# Mutating a minibinder against a Fido domain-containing protein

The target was a bacterial Fido domain-containing protein, possibly a single domain of it.

Target sequence: MPPRIYPTVAETIEAHRLLMEEFGGLHGIRDKGLLESAVLRPQNGYYGNLIEEASALMESLANNHAFIDGNKRVSFVMTDAMLRANGYFLDVEPHEGHKLITEAMEKNRFRFPMIRDWIASIVKRLPA

Starting minibinder: MEEEEDEVEEEFTNPRVLIRLSVALYRFFFELSDNGGLTPEEIEEAIEEFFEVLDERAEELVAEDGDELDEEEVEQFKKLIAAIRDEIIEYFSN

Predicted complex (target, then binder):
């Protein structure tokens, strides 16, 4: 059983750069400390399984506002990438996922319990 | 129990490449949605074309700048993207 693979800060910054290039948006990190905190949160020893770790990553990247722009897209993509590195993925269309995140954040409901339940409902094992 | 650990170790797990794949998939589906009005056949064709490009560029994606090419890793990546393509096509068939 291989050890769990976690994203790095450098990888998250690269994903953000690619997303801003592809979708447009303002480049830049608003708060590097908040970015580091978000990226490291999954491996702080508090979470009991991969779904909870993925949920912590997604919540923090979406809500910490560590980037000037694109925080929602980065939160989805990095969570999906972390899951893929560990043998899973988010089985949801990205546009549908983005809409869900946007609507939940507008209502201040995109928080760990909702995110955990959502990820649990859409996570799937990568095909062999 | 014959091959449990060795099989797991041969899965494609390169995080750098998986991040690029995740970004590419994310963009593709947003572009696909923005072209509303496509028939199911056109959607499937677009999916097949996208994954043909990924397969053609697999060596570039796996062995980016200065890295030595690992043919086994490239083959494993190609198998992964073929499986993902099949899952996505199945999704749009329902």

All structures and changes in binding described here were predicted, and none was measured.

## The binder's first and third helices

Round 1 made the binder mutations Y26N+F30D. In the first helix, Y26 had lain against target L19, F23, R73, F76, V77 and P94, hydrogen-bonding to R73 and H98, while F30 had touched target F23, P94, H95 and H98. Predicted binding was far weaker, and no reliable pose emerged. Removing both rings probably stripped too much cover from a largely nonpolar surface.

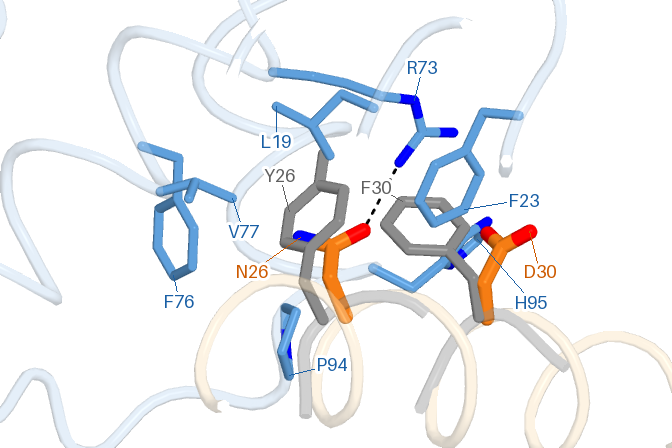
Y26N+F30D near target F23, F76 and P94, with old side chains gray, new ones orange and target residues blue. In every panel, a dashed line is a polar contact in that particular model; the text counts only contacts that most of the models share.

In round 2, L18M+E87W changed a leucine resting on target R84 and A85 and a third-helix glutamate that grazed target P127. The variant scored level with the parent sequence and was not kept. M18 retained the leucine's partners, as a similarly nonpolar residue might, and W87 reached target F89 without evident benefit.

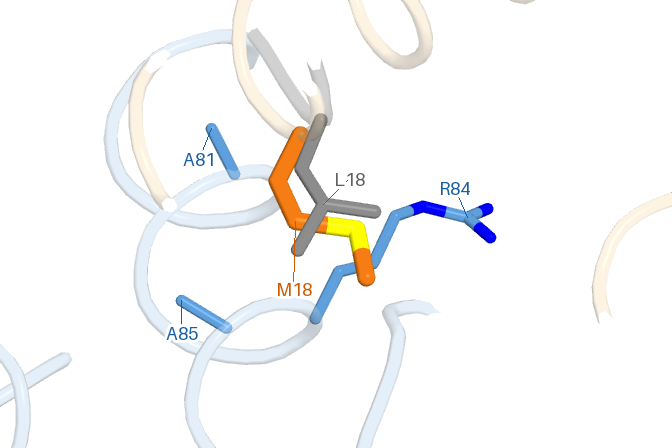
L18M beside target A81, R84 and A85.

Round 3, F30E+A83L, replaced the ring near target F23 and H95 and an alanine touching target P127. It underperformed the parent sequence in silico, and its placement was uncertain. A carboxylate may be a poor substitute for that ring, although the mutations were not separated.

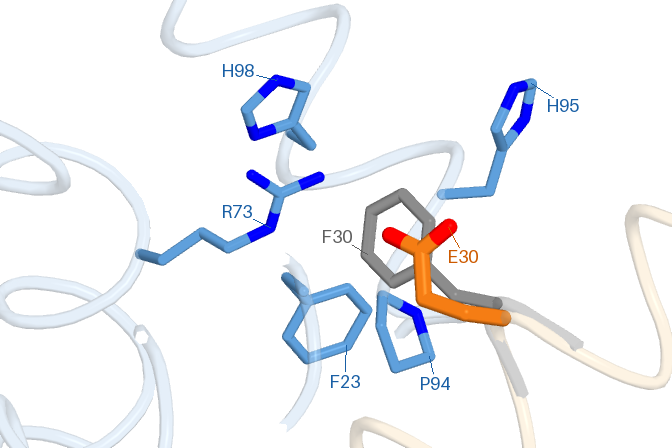
F30E near target F23, P94, H95 and H98.

Round 4 tried L25M+Y26F. L25 had only brushed target R84 and P94, whereas Y26 had both packed and hydrogen-bonded. The modelled interaction got weaker, with no dependable structure to explain why or to show which mutation was responsible.

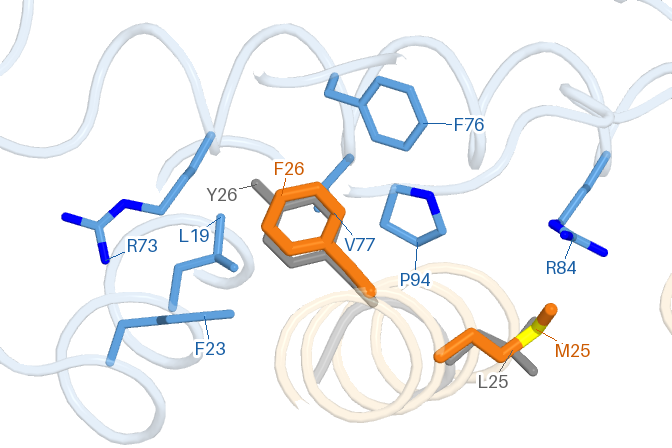
L25M+Y26F among target F23, R73, F76, R84 and P94.

## Around the target's N-terminus and F23

Round 5 introduced E9R+P15L. The binder's loop residue E9 had no stable partner, and P15, early in the first helix, had hardly reached target I5 and E11. Predicted binding was far stronger, and this became the parent sequence. L15 nestled against target I5, P7, E11, A81 and A85, while R9 merely sat near the like-charged target R125. The leucine filling a mostly nonpolar recess was the likelier cause, though it was not tested alone.

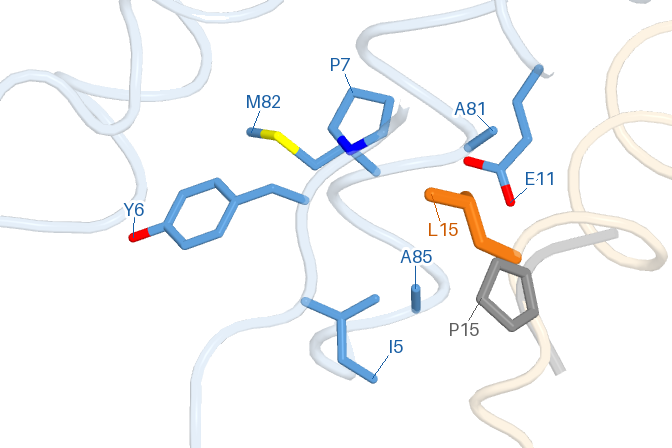
P15L among target I5, P7, E11, A81 and A85.

Round 6, R9E+F30R, reversed the charge near target R125 and replaced the ring on target F23, P94, H95 and H98. It scored below the parent sequence. E9 again had no lasting contact, and R30 kept only F23 while approaching target R73. Lost packing and repulsion between the arginines may both have contributed.

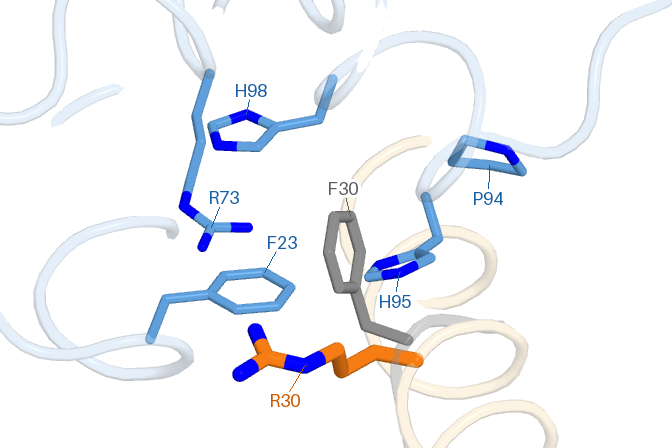
F30R near target F23, R73 and H95.

In round 7, I19L+F30R paired the same ring replacement with a change to an isoleucine seated on target E11, A15, M78 and A81. The variant underperformed by a wide margin in silico and could not be placed reliably. Leucine branches differently from isoleucine and may have fitted poorly, but its share of the loss was unclear.

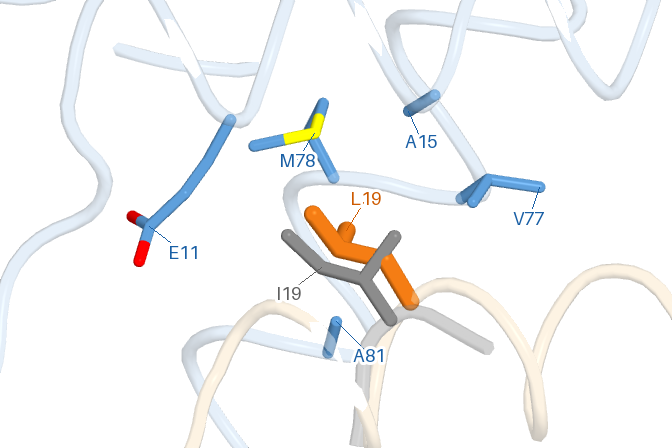
I19L beside target E11, A15, M78 and A81.

Round 8 combined Y26N+A83L, changing the tyrosine spread across target L19, F23, R73, F76, V77 and P94 and the alanine on target P127. The modelled interaction got stronger, and both mutations entered the parent sequence. N26 touched only target F23, and L83 scarcely met P127. Elsewhere, binder R9, E11 and L18 gained packing on target R125, G87 and A81, respectively, while F30 lost target P94 and H98.

The binder may have settled differently, but the contacts did not clearly explain the gain. Both mutations had earlier appeared in lower-scoring variants, on the starting sequence and alongside an acidic residue at position 30, so a pair's outcome was a poor guide to either member.

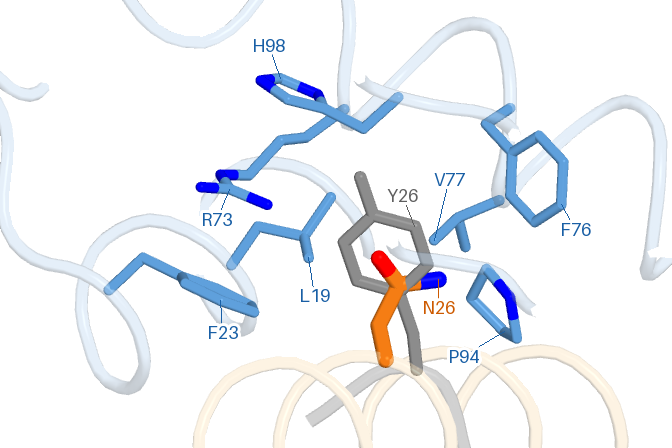
Y26N among target L19, F23, R73, F76 and V77.

## The binder's N-terminal loop and first helix

Round 9 made E11F+L15M. Binder E11 had touched target G87, and L15 had rested on target I5, P7, E11 and A81. Predicted binding was essentially unchanged, so the parent sequence stayed. F11 added target L126, and M15 traded I5 for M82, suggesting that the recess accepted another flexible nonpolar side chain.

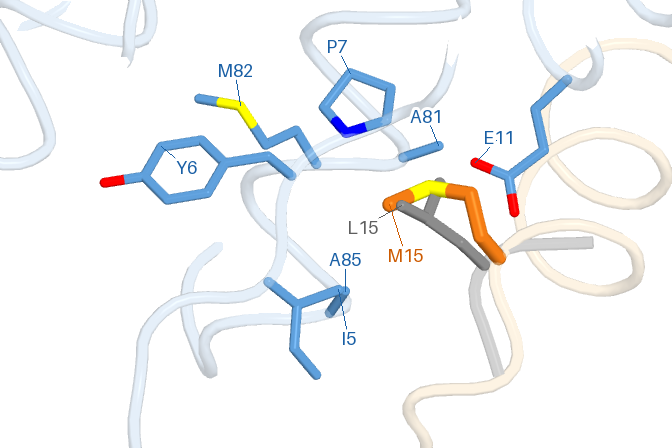
L15M among target I5, P7, A81 and M82.

Round 10, L15Y+R16Y, altered the same leucine and a neighboring arginine that had only skimmed target E11. It scored far below the parent sequence and yielded no trustworthy pose. Tyrosine may have been too bulky for the recess, though R16Y could also have mattered.

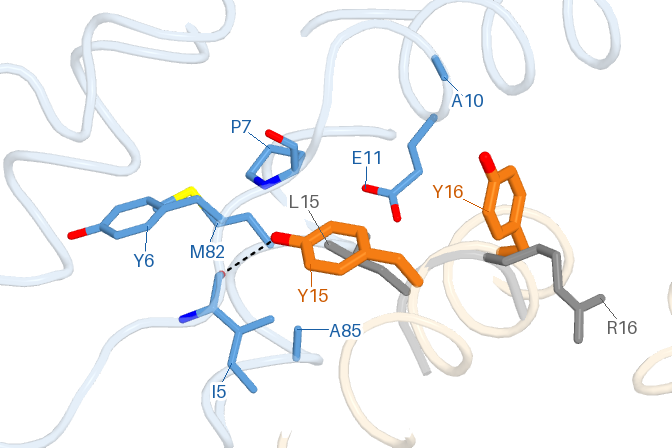
L15Y+R16Y near target I5, P7, A10 and E11.

Round 11 tested R9G+F30W, with R9 then lying against target R125 and F30 against target F23. The variant performed about as well as the parent sequence in silico and was set aside. G9 made no persistent contact, while W30 covered target F23, H95 and H98. A larger ring seemed tolerable and R9 dispensable, unless a gain and a loss had cancelled.

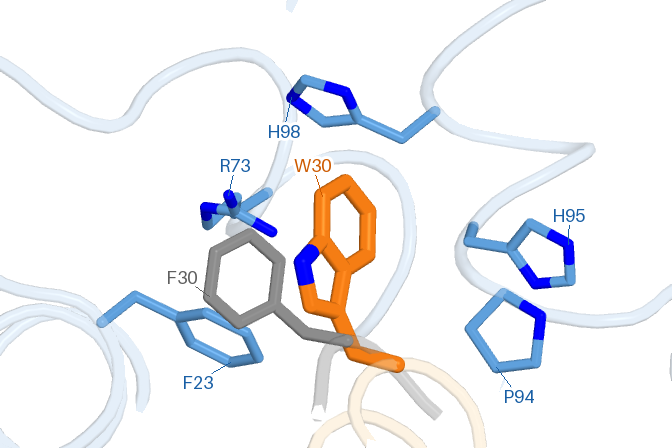
W30, from the F30W mutation, near target F23, H95 and H98.

In round 12, L15K+E87I changed the leucine in the recess and a glutamate now resting on target F89 and P127. Predicted binding weakened. I87 kept both partners. K15 formed a salt bridge with target E11 and a hydrogen bond to the backbone of target Y6, but lost P7 and A81. The polar bonds apparently did not repay the lost nonpolar packing.

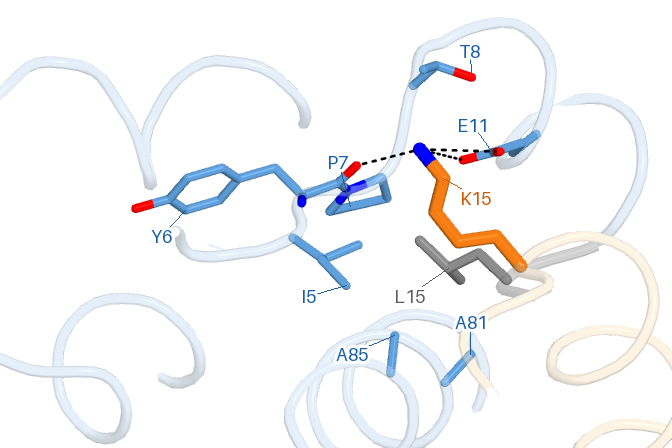
L15K near target I5, Y6, P7 and E11.

Round 13, L15D+R27K, changed that leucine again, along with an arginine that lay on target E22 and F23 and hydrogen-bonded to the E22 backbone. The modelled interaction got much weaker, leaving the pose unresolved. A short, charged aspartate would probably fill the recess badly and repel target E11.

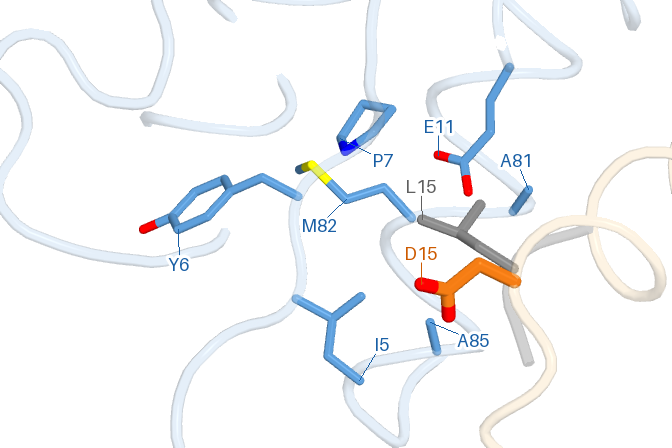
L15D near target P7, E11 and A81, with the variant laid onto the earlier design's pose.

## The target's D80 helix and C-terminal stretch

Round 14 introduced S22K+N26I. S22 had touched target V77 and hydrogen-bonded to target D80, and N26 had met target F23. The variant scored far below the parent sequence, without a credible pose. Any attraction between lysine and D80 was evidently not enough, and either the lysine's charge or the branched isoleucine may have been hard to accommodate.

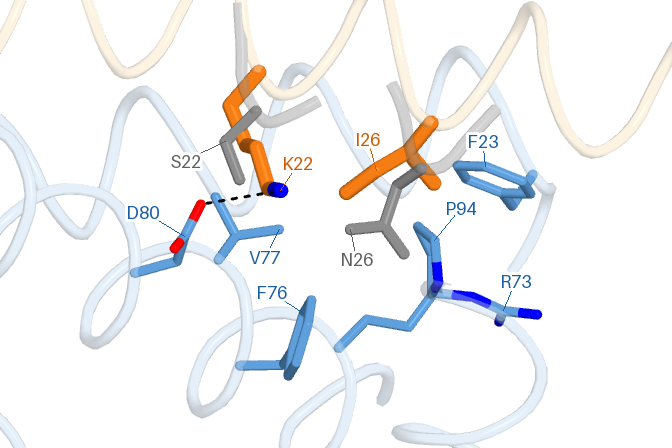
S22K+N26I near target F23, V77 and D80.

Round 15 made R9D+F92N, replacing the arginine beside target R125 and a third-helix phenylalanine on target E93. Predicted binding fell sharply. Neither new residue held a steady contact, and binder E11, L18 and V23 lost packing on target G87, A81 and V77, respectively. Since position 9 had tolerated glycine in round 11, losing the F92 ring was a plausible cause, although the added negative charge could not be excluded.

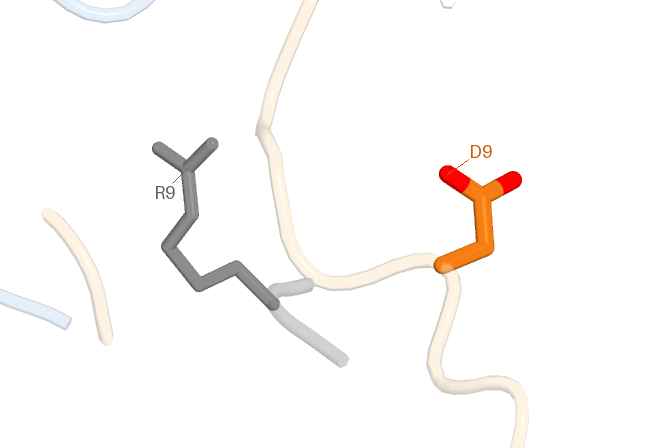
R9D, with the old binder laid onto the new pose and no target residue close enough to draw.

Round 16, S22P+N26K, returned to the serine bonded to target D80 and the asparagine on target F23. It greatly underperformed the parent sequence in silico, and no convincing placement was found. Proline probably disrupted the helix, and the lysine may have been repelled by target R73.

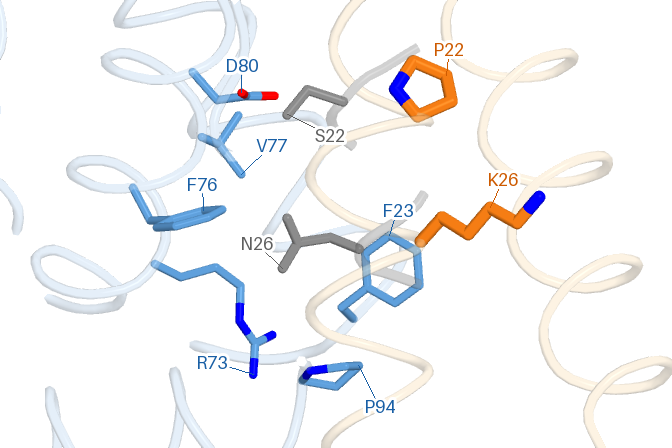
S22P+N26K near target F23, R73, V77 and D80.

In round 17, S22L+L80N changed that serine and a third-helix leucine touching target L126. The modelled interaction got stronger, making this the parent sequence. L22 gave up the hydrogen bond but packed against target D80, A81 and R84. N80 had no steady partner, while binder F12 now met target R84 and L126. An uncharged, helix-friendly side chain plausibly suited position 22, though the credit belonged to the pair.

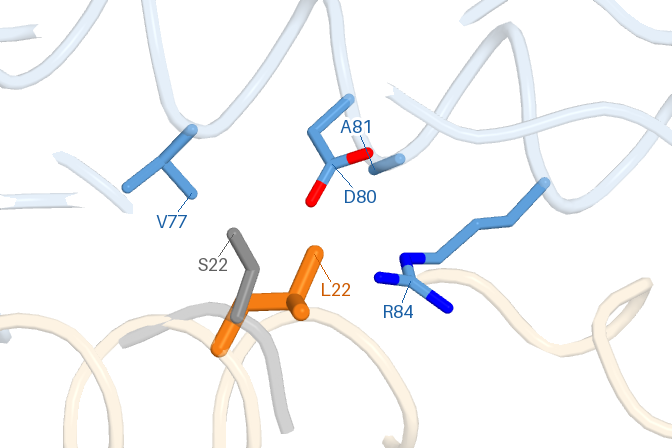
S22L beside target V77, D80, A81 and R84.

Round 18 tried R27K+Y91D. R27 had lain on target E22 and F23, bonded to the E22 backbone, and Y91 had covered target D91, V92 and E93. The variant scored below the parent sequence. K27 preserved the arginine's contacts, whereas the new aspartate lost the tyrosine's packing and sat near the target's own D91. That made Y91D the likelier cause.

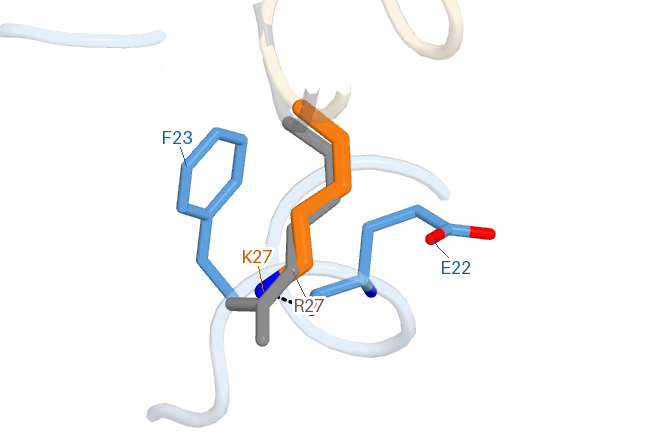
R27K beside target E22 and F23.

## What the target favored

The best design came from round 17 and carried E9R+P15L+S22L+Y26N+L80N+A83L. It scored far above the starting minibinder, with a confidently predicted interface.

Final sequence: MEEEEDEVREEFTNLRVLIRLLVALNRFFFELSDNGGLTPEEIEEAIEEFFEVLDERAEELVAEDGDELDEEEVEQFKKNIALIRDEIIEYFSN

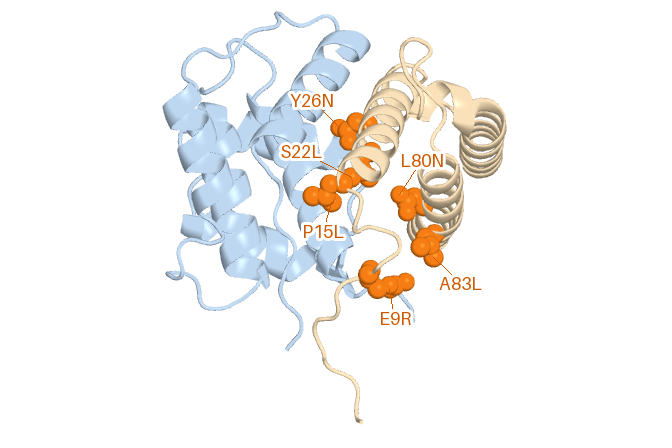
The final complex, with the target pale blue, the binder pale orange and side chains that differ from the start as orange spheres.

The predictions favored nonpolar packing along the binder's first helix. Position 15 suited leucine or methionine against target P7, E11 and A81. L18 and L22 covered target A81 and R84, and I19 sat on target A15 and M78. Position 30 suited an aromatic ring by target F23 and H95, while the smaller asparagine could serve at position 26.

Around this core, the favored design kept R20 paired with target E14 and a positive side chain at position 27 by target E22. Its aromatic Y91 and F92 lay along the target's D91 to E93 stretch.

Mutations came in pairs, so individual warnings remain inferences. The predictions argued against charge or tyrosine at position 15, lysine or proline at 22, charge at 30, and small polar replacements for the rings at 91 and 92.